# Nanobody edits against an Acidobacteriaceae N-acetyltransferase domain-containing protein

The binder covered a surface made of an exposed helix, the loop leading into it, and a neighbouring strand that ran into an arginine-bearing loop. This patch belonged to an N-acetyltransferase domain-containing protein from Acidobacteriaceae, and the binder was a 114-residue nanobody. All structures and binding effects described here were predicted by computation, not measured in a laboratory.

Target sequence: MMNNDPSQKLMGRFKIEREGQISYLAYEIDGHKSISLLHTKVAPALRSRGIATELAQMAFEYAKENHLKVEIICPFVYHFLNKHPEYKPLVRTSSAYNPAASTNSR

Starting nanobody: QVQLQESGGGLVQAGGSLRLSCAASGSSSKPDFMGWYRQAPGKQREFVAISGDDYTIYAGSVKGRFTISRDNAKNTVYLQMNSLEPEDTAVYYCNVYVDDEDYWGQGTQVTVSA

Here is the predicted structure of the unmutated complex.
Amino acid sequence: MMNNDPSQKLMGRFKIEREGQISYLAYEIDGHKSISLLHTKVAPALRSRGIATELAQMAFEYAKENHLKVEIICPFVYHFLNKHPEYKPLVRTSSAYNPAASTNSR
Amino acid sequence: QVQLQESGGGLVQAGGSLRLSCAASGSSSKPDFMGWYRQAPGKQREFVAISGDDYTIYAGSVKGRFTISRDNAKNTVYLQMNSLEPEDTAVYYCNVYVDDEDYWGQGTQVTVSA
């Protein structure tokens, strides 16, 4: 039986490099159950080109492919979900975010 | 450099109301969105509400009790908190997103007594 440190097991960043500039969305994976999306940083030279949206989309596609629940910390990701409601089912926080679907509605 | 000034926190009895304010200064651009998060002792920071240009989003635990609003001329966001319960006790943080960057306030304490 191995006693692994459960905190901060896997930290990383989804990255986009363009024109020599790096933008990222920082994340933390806790075991193989969930991915927490921590914060987004867009390179100042690349503002207003949709890069934060691309980073969020990369994160949700990664979570879908790896069967991870998404926990949202980053404010931009809430903004992103408003524009991309198809990803809402992947989000399973205990309290903070609950999609406003009725019991018999699609 | 964007600076945020929060106000309106305090001590209130359960069932009461508070209104938080957060004014953003130092930005020449209009924020894409403004919002509120909160953190109770020993817990992770959690989303409360966000207001964008044509939408608002609330955490399920506060929907129907809290109302977010903005005054774009003053770059100020408000959070009207009604029907407060002890579980709403937390430090409330203002968040502003402008020019593809997040800014955060220092936080204001809200304490709801039974």
């Amino acid at each position: 039986m191995m006693n692994n440190d459960p905190s901060q097991k896997l930290m990383g960043r989804f990255k986009i490099e363009r024109e020599g500039q790096i933008s990222y969305l920082a994340y933390e994976i806790d075991g193989h159950k969930s991915i927490s999306l921590l914060h987004t940083k867009v390179a100042p030279a690349l503002r207003s080109r949709g890069i934060a949206t691309e980073l969020a989309q990369m994160a949700f596609e990664y979570a879908k492919e790896n069967h991870l629940k998404v926990e949202i910390i980053c404010p931009f990701v809430y903004h992103f979900l408003n524009k991309h409601p198809e990803y809402k089912p992947l989000v399973r926080t205990s309290s903070a975010y609950n999609p406003a679907a009725s019991t018999n509605s699609r | 450099q964007v600076q945020l000034q929060e106000s309106g926190g305090g001590l209130v009895q359960a069932g009461g109301s508070l209104r938080l304010s957060c004014a953003a200064s130092g930005s020449s651009s209009k924020p894409d969105f403004m919002g509120w998060y909160r953190q109770a002792p020993g817990k992770q920071r959690e989303f409360v509400a966000i207001s964008g240009d044509d939408y608002t989003i609330y955490a399920g635990s506060v929907k129907g009790r809290f109302t977010i609003s903005r005054d774009n001329a003053k770059n100020t966001v408000y959070l009207q908190m009604n029907s407060l319960e002890p579980e709403d006790t937390a430090v409330y943080y203002c968040n502003v997103y402008v020019d593809d960057e997040d800014y955060w306030g220092q936080g204001t304490q809200v304490t709801v007594s039974a």

Numbering is sequential along each chain and follows no antibody scheme. At the start, the binder's CDR1, CDR2 and framework lay against the target helix from Pro75 to Lys83, while CDR3 reached from that helix to target Lys41, Val42, Arg47 and Ser48. Each mutant was made from and compared with the reference, meaning the best design up to that point.

## Asp100Trp

Asp100 in the binder's CDR3 rested against target Val42 and Arg47 and hydrogen-bonded to the backbone of Ser48. With tryptophan in its place, the mutant was far less likely to bind, by the model. No reliable pose emerged. A bulky indole probably could not reproduce the small carboxylate's fit against the loop.

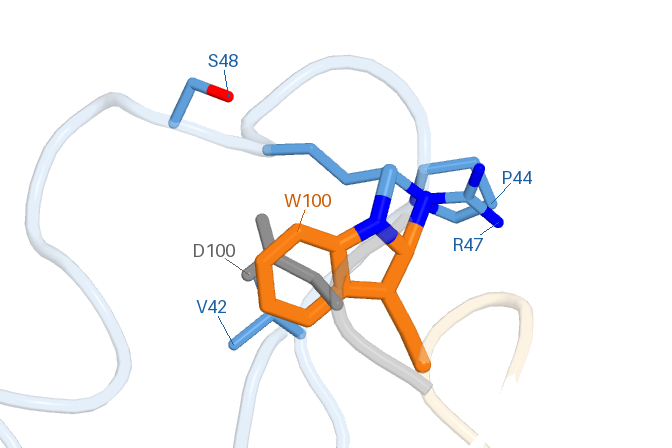
Asp100Trp near target Val42, Pro44, Arg47 and Ser48, with the old side chain in gray, the new one in orange and target residues in blue. Throughout, dashed lines are the polar contacts of just the one model drawn; only those that persist from model to model count as bonds in the text.

## Asp102Glu

This edit lengthened CDR3 residue Asp102, which leaned on target Pro75, by one methylene. The predicted effect was negative. Glutamate only grazed target His39, Thr40 and Pro75, and the pose moved: binder Tyr37 gained packing against target Ile73, while binder Ile57 left target Asn82. With the charge unchanged, the extra length was the likely cause.

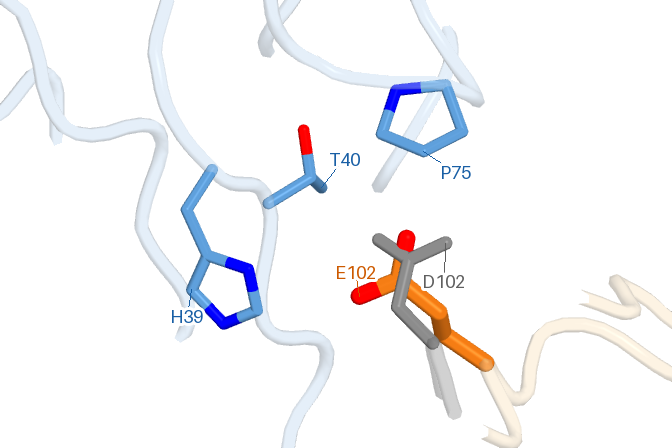
Asp102Glu beside target His39, Thr40 and Pro75.

## Asp32Val

Valine replaced Asp32, a CDR1 residue with no lasting contact with the target. The mutant outperformed the starting design in silico and became the reference. Val32 lay against target His79, and in the adjusted pose binder Ile57 traded target Asn82 for Tyr78. A small nonpolar side chain may have covered the histidine ring more readily than a carboxylate, which is costly to remove from water.

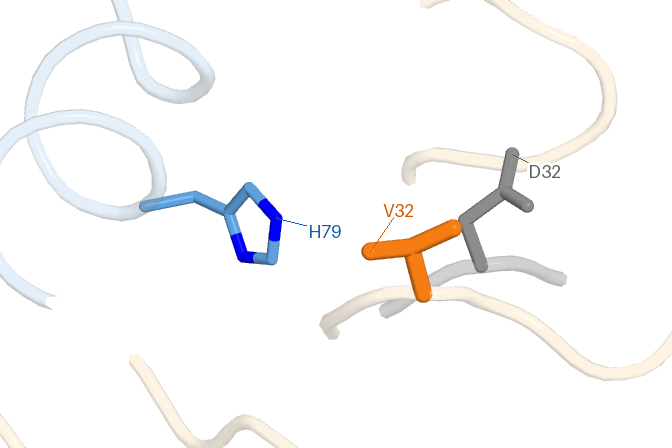
Asp32Val beside target His79.

## Asp100His

Histidine was placed at binder position 100, where aspartate contacted target Val42, Arg47 and the Ser48 backbone. The predicted effect was strongly negative. The nanobody could not be placed with confidence, and the larger, mostly neutral ring was plausibly a poor substitute for an acid beside an arginine.

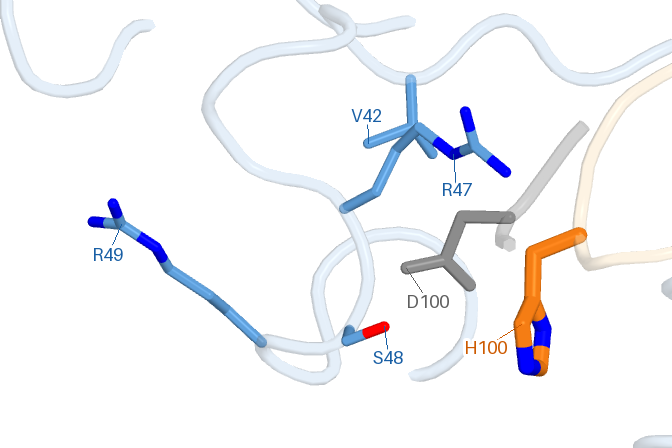
Asp100His with target Val42, Arg47, Ser48 and Arg49.

## Tyr55Ser

Tyr55 in CDR2 hydrogen-bonded to target His79 and lay across both His79 and Asn82. Its serine mutant underperformed the reference in silico by a wide margin and had no dependable pose. Serine kept a hydroxyl, but presumably lacked the reach to deliver it and the ring surface to cover the helix.

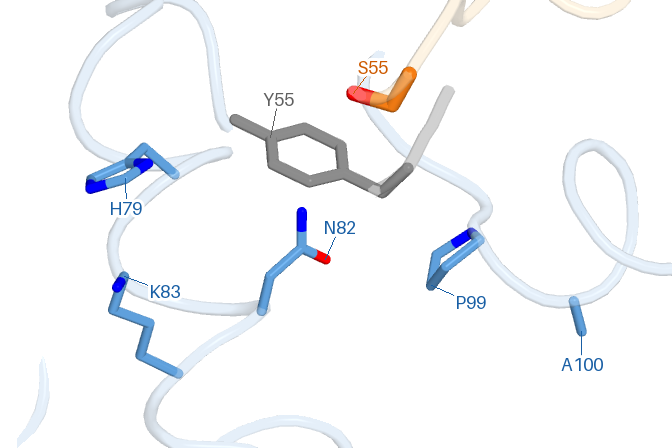
Tyr55Ser with target residues including His79, Asn82 and Lys83.

## Tyr97Ser

Serine replaced CDR3 residue Tyr97, whose ring met target Phe76. By the model, this made the nanobody much less likely to bind. No trustworthy arrangement of the complex was found, and the loss of aromatic packing was the simplest explanation.

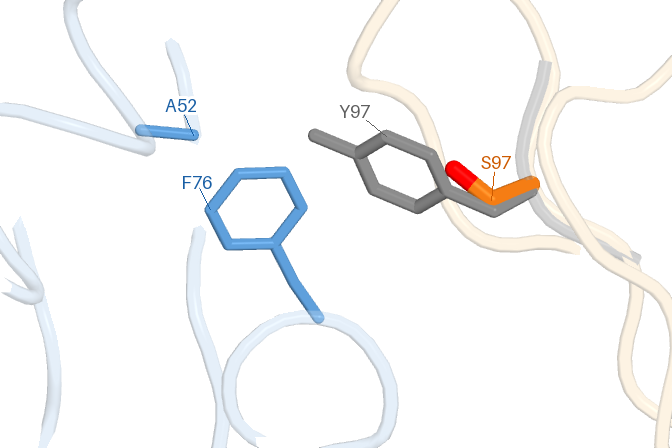
Tyr97Ser, with the mutant laid onto the earlier design's pose, near target Ala52 and Phe76.

## Asp100Tyr

Binder Asp100, seated against target Val42 and Arg47 and bonded to the Ser48 backbone, was changed to tyrosine. The mutant heavily underperformed in silico, and its placement was uncertain. Tyrosine can form hydrogen bonds, but its hydroxyl probably sat too far from the main chain to stand in for the carboxylate.

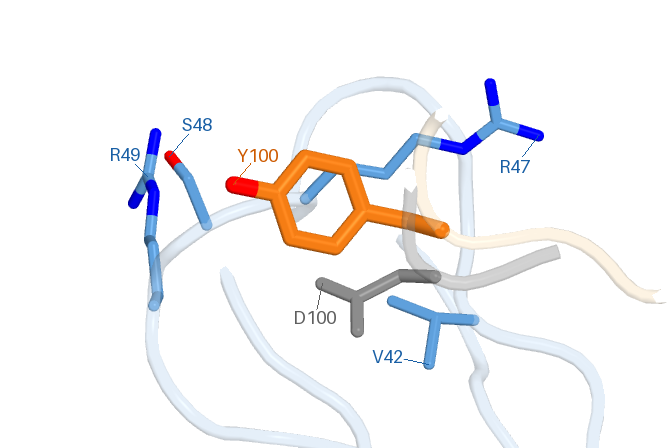
Asp100Tyr with target Val42, Arg47, Ser48 and Arg49.

## Asp102Pro

Proline took the place of binder Asp102, which touched target Pro75. The predicted effect was large and negative, and no convincing pose remained. Proline restricts the backbone and removes its amide hydrogen, so it may have distorted CDR3.

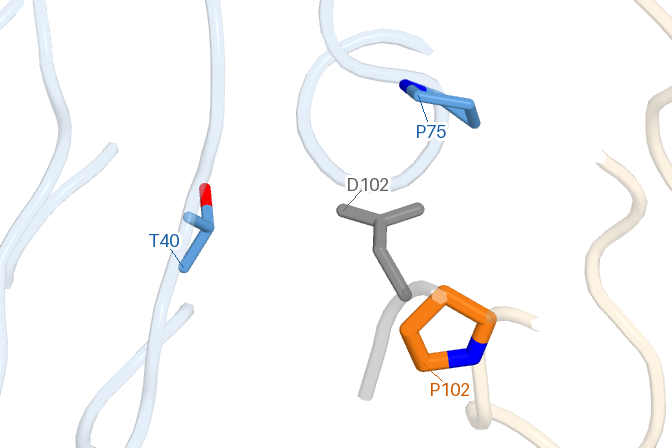
Asp102Pro near target Thr40 and Pro75.

## Asp102Ser

The same binder aspartate, next to target Pro75, was trimmed to serine. This mutant was about as likely to bind as the reference, by the model, and was not carried forward. Ser102 made no consistent contact, and binder Asp99 lost its backbone hydrogen bond to target Arg47. Neither the charge at position 102 nor its contact with the proline appeared essential.

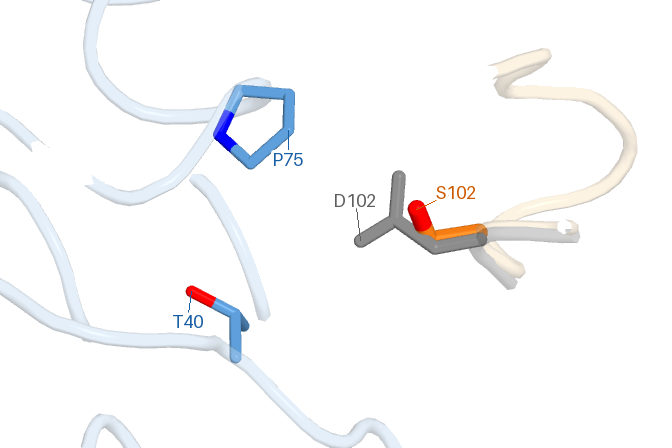
Asp102Ser near target Thr40 and Pro75.

## Asp99Glu

Asp99 in CDR3, which made a backbone hydrogen bond to target Arg47, became glutamate. The predicted effect was roughly neutral, so the reference stayed. Glu99 kept the same bond, as might be expected of a main-chain interaction that depends little on side-chain length.

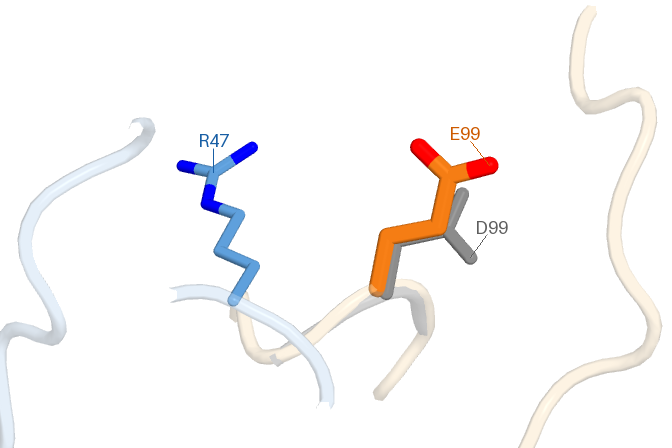
Asp99Glu beside target Arg47.

## Asp100Asn

This edit swapped an acid for an amide of similar size at binder Asp100, the partner of target Val42, Arg47 and Ser48. By the model, the mutant was far less likely to bind. Asn100 still lay against Val42 and Arg47, but the bond to the Ser48 backbone was gone, the pose shifted, and binder Val32 lost target His79. Shape alone was apparently insufficient: the site seemed to need a charged hydrogen-bond acceptor.

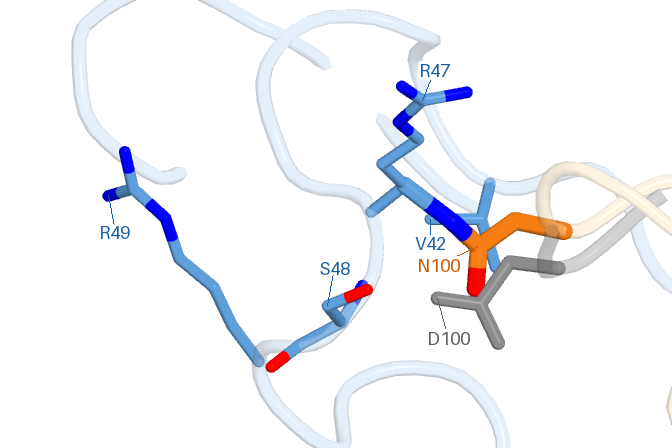
Asp100Asn with target Val42, Arg47, Ser48 and Arg49.

## Ile50Val

Ile50 in CDR2, nestled against target Pro75 and Tyr78, was shortened to valine. The mutant underperformed sharply in silico. Val50 had no stable contact with the target, which suggested that isoleucine's extra carbon was needed to reach this nonpolar patch.

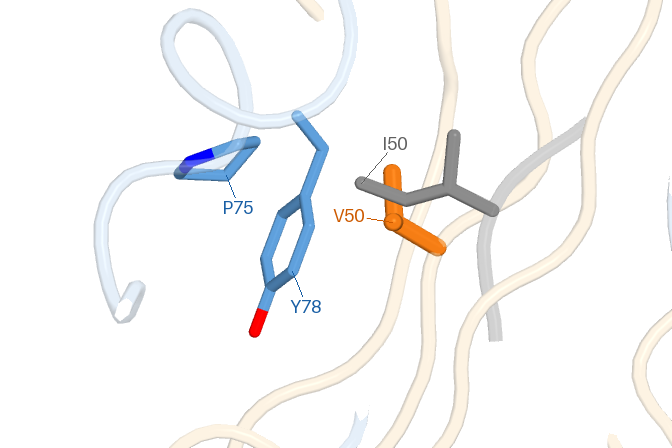
Ile50Val facing target Pro75 and Tyr78.

## Asn95Tyr

Tyrosine replaced Asn95, a CDR3 residue in contact with target Pro75. The predicted effect was strongly negative. Tyr95 still touched Pro75, so the contacts did not explain the result, although crowding by the larger ring was one possibility.

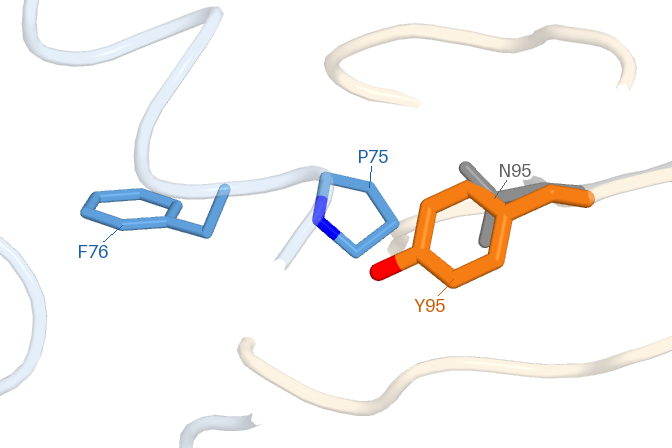
Asn95Tyr facing target Pro75 and Phe76.

## Tyr58Asn

Tyr58 in CDR2 only brushed target Asn98. Changing it to asparagine left performance in silico essentially level, and the edit was not kept. The new side chain had no persistent target contact, consistent with a peripheral position that contributed little.

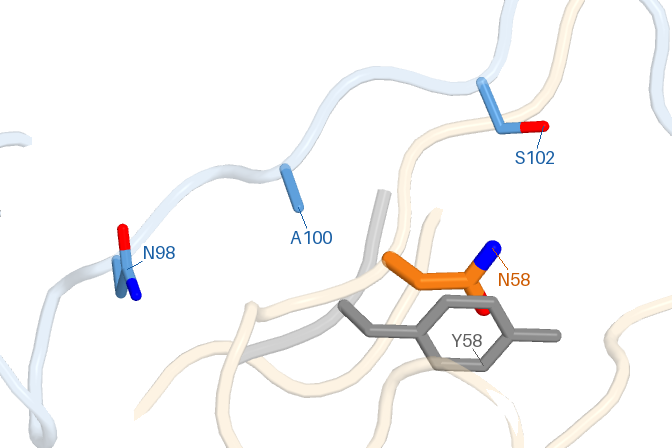
Tyr58Asn near target Asn98, Ala100 and Ser102.

## Asp54Ile

Asp54 in CDR2 formed a salt bridge with target Lys83 and was replaced by isoleucine. The nanobody became much less likely to bind, by the model, and no credible pose was obtained. A hydrocarbon side chain cannot pair with lysine's charge, so the missing salt bridge was a likely cause.

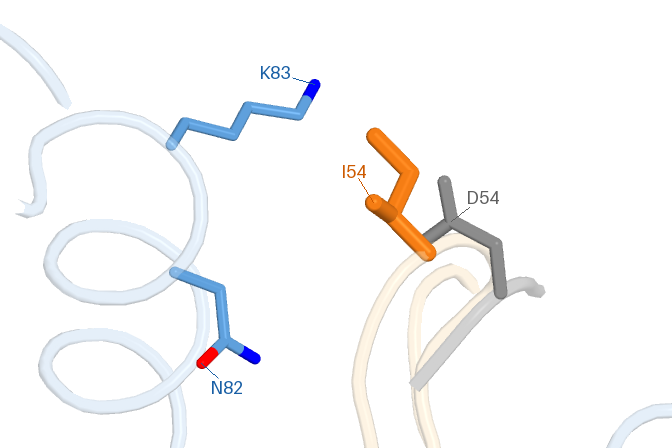
Asp54Ile beside target Asn82 and Lys83.

## Tyr97Trp

Binder Tyr97, which rested on target Phe76, was enlarged to tryptophan. The predicted effect was positive, and this mutant, which also carried Val32, became the reference. Trp97 kept the Phe76 contact and extended to target Thr40 and Ala52, while binder Asp53 gained a salt bridge with target Lys83. The broader ring probably filled the space between strand and helices more completely, and the distant charge pair may have helped too.

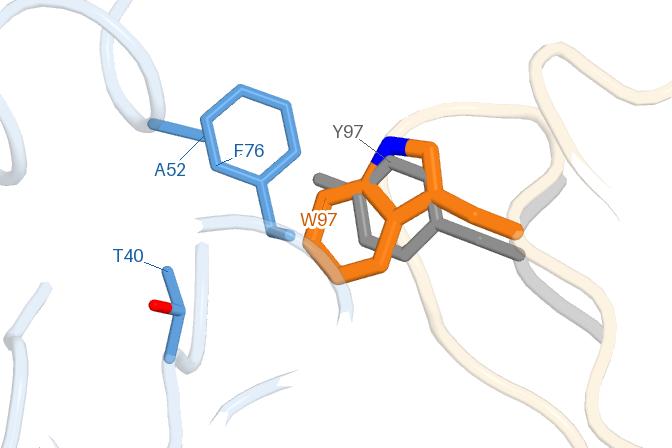
Tyr97Trp among target Thr40, Ala52 and Phe76.

## Tyr55Arg

Arginine replaced binder Tyr55, which hydrogen-bonded to target His79 and covered His79 and Asn82. In silico, the mutant greatly underperformed the reference. Arg55 only skimmed target Tyr78 and Asn82, and the pose changed. Binder Tyr37 and Ile50 lost their packing against target Pro75 and Tyr78, respectively, and binder Asp53 lost its bridge to target Lys83. A flexible cation seemed unable to replace the ring and may also have been repelled by that lysine.

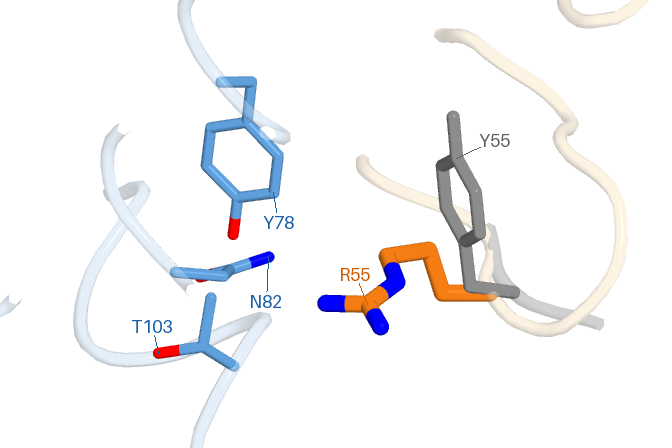
Tyr55Arg, with the old binder laid onto the new pose, near target Tyr78, Asn82 and Thr103.

## Asp100Gln

Glutamine was substituted for binder Asp100, which still engaged target Val42, Arg47 and the Ser48 backbone. The result was a large negative predicted effect. Gln100 retained only the Arg47 contact. Elsewhere, binder Asp102 picked up a contact with target Pro75, and binder Lys63 lost one with target Ala101. The longer, neutral amide probably had neither the geometry nor the charge to suit the loop.

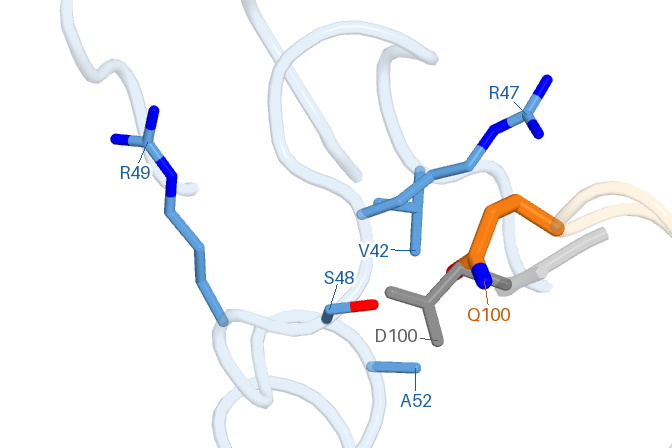
Asp100Gln with target Val42, Arg47, Ser48, Arg49 and Ala52.

## The final design: Asp32Val/Tyr97Trp

The best design overall was Asp32Val/Tyr97Trp. By the model, it was far more likely to bind than the starting nanobody, although its interface was predicted with only moderate confidence.

Final nanobody: QVQLQESGGGLVQAGGSLRLSCAASGSSSKPVFMGWYRQAPGKQREFVAISGDDYTIYAGSVKGRFTISRDNAKNTVYLQMNSLEPEDTAVYYCNVWVDDEDYWGQGTQVTVSA

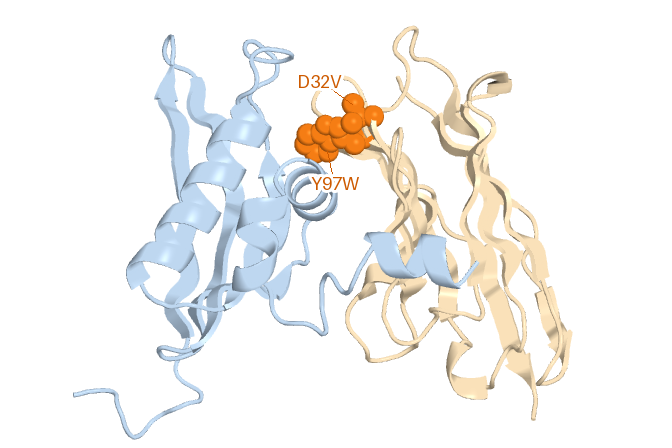
The whole final complex, with the target in pale blue, the binder in pale orange and the Asp32Val/Tyr97Trp side chains as orange spheres.

## What the predictions favored

Along the target helix, the predictions favored close nonpolar and aromatic packing: binder Val32 on target His79, binder Ile50 on target Tyr78, and binder Trp97 spanning target Phe76, Thr40 and Ala52. Binder Tyr55 supplied both a ring and a hydrogen bond to target His79. The binder's Phe33, Tyr37, Phe47 and Trp104 also lined this surface but were never varied.

At either end of the patch, the predictions favored acids facing basic residues. Binder Asp54 paired with target Lys83, joined in the final design by binder Asp53. At the target's Arg47 and Ser48 loop, binder position 100 called for aspartate, with every amide and aromatic replacement far behind in silico.

The changes to avoid, by the model, were shortening binder Ile50, removing the ring at 55 or 97, removing the acid at 54 or 100, placing a bulky tyrosine at 95, and placing proline or, less severely, glutamate at 102. Binder Asn58, Glu99 and Ser102 were each tolerated but brought no predicted gain.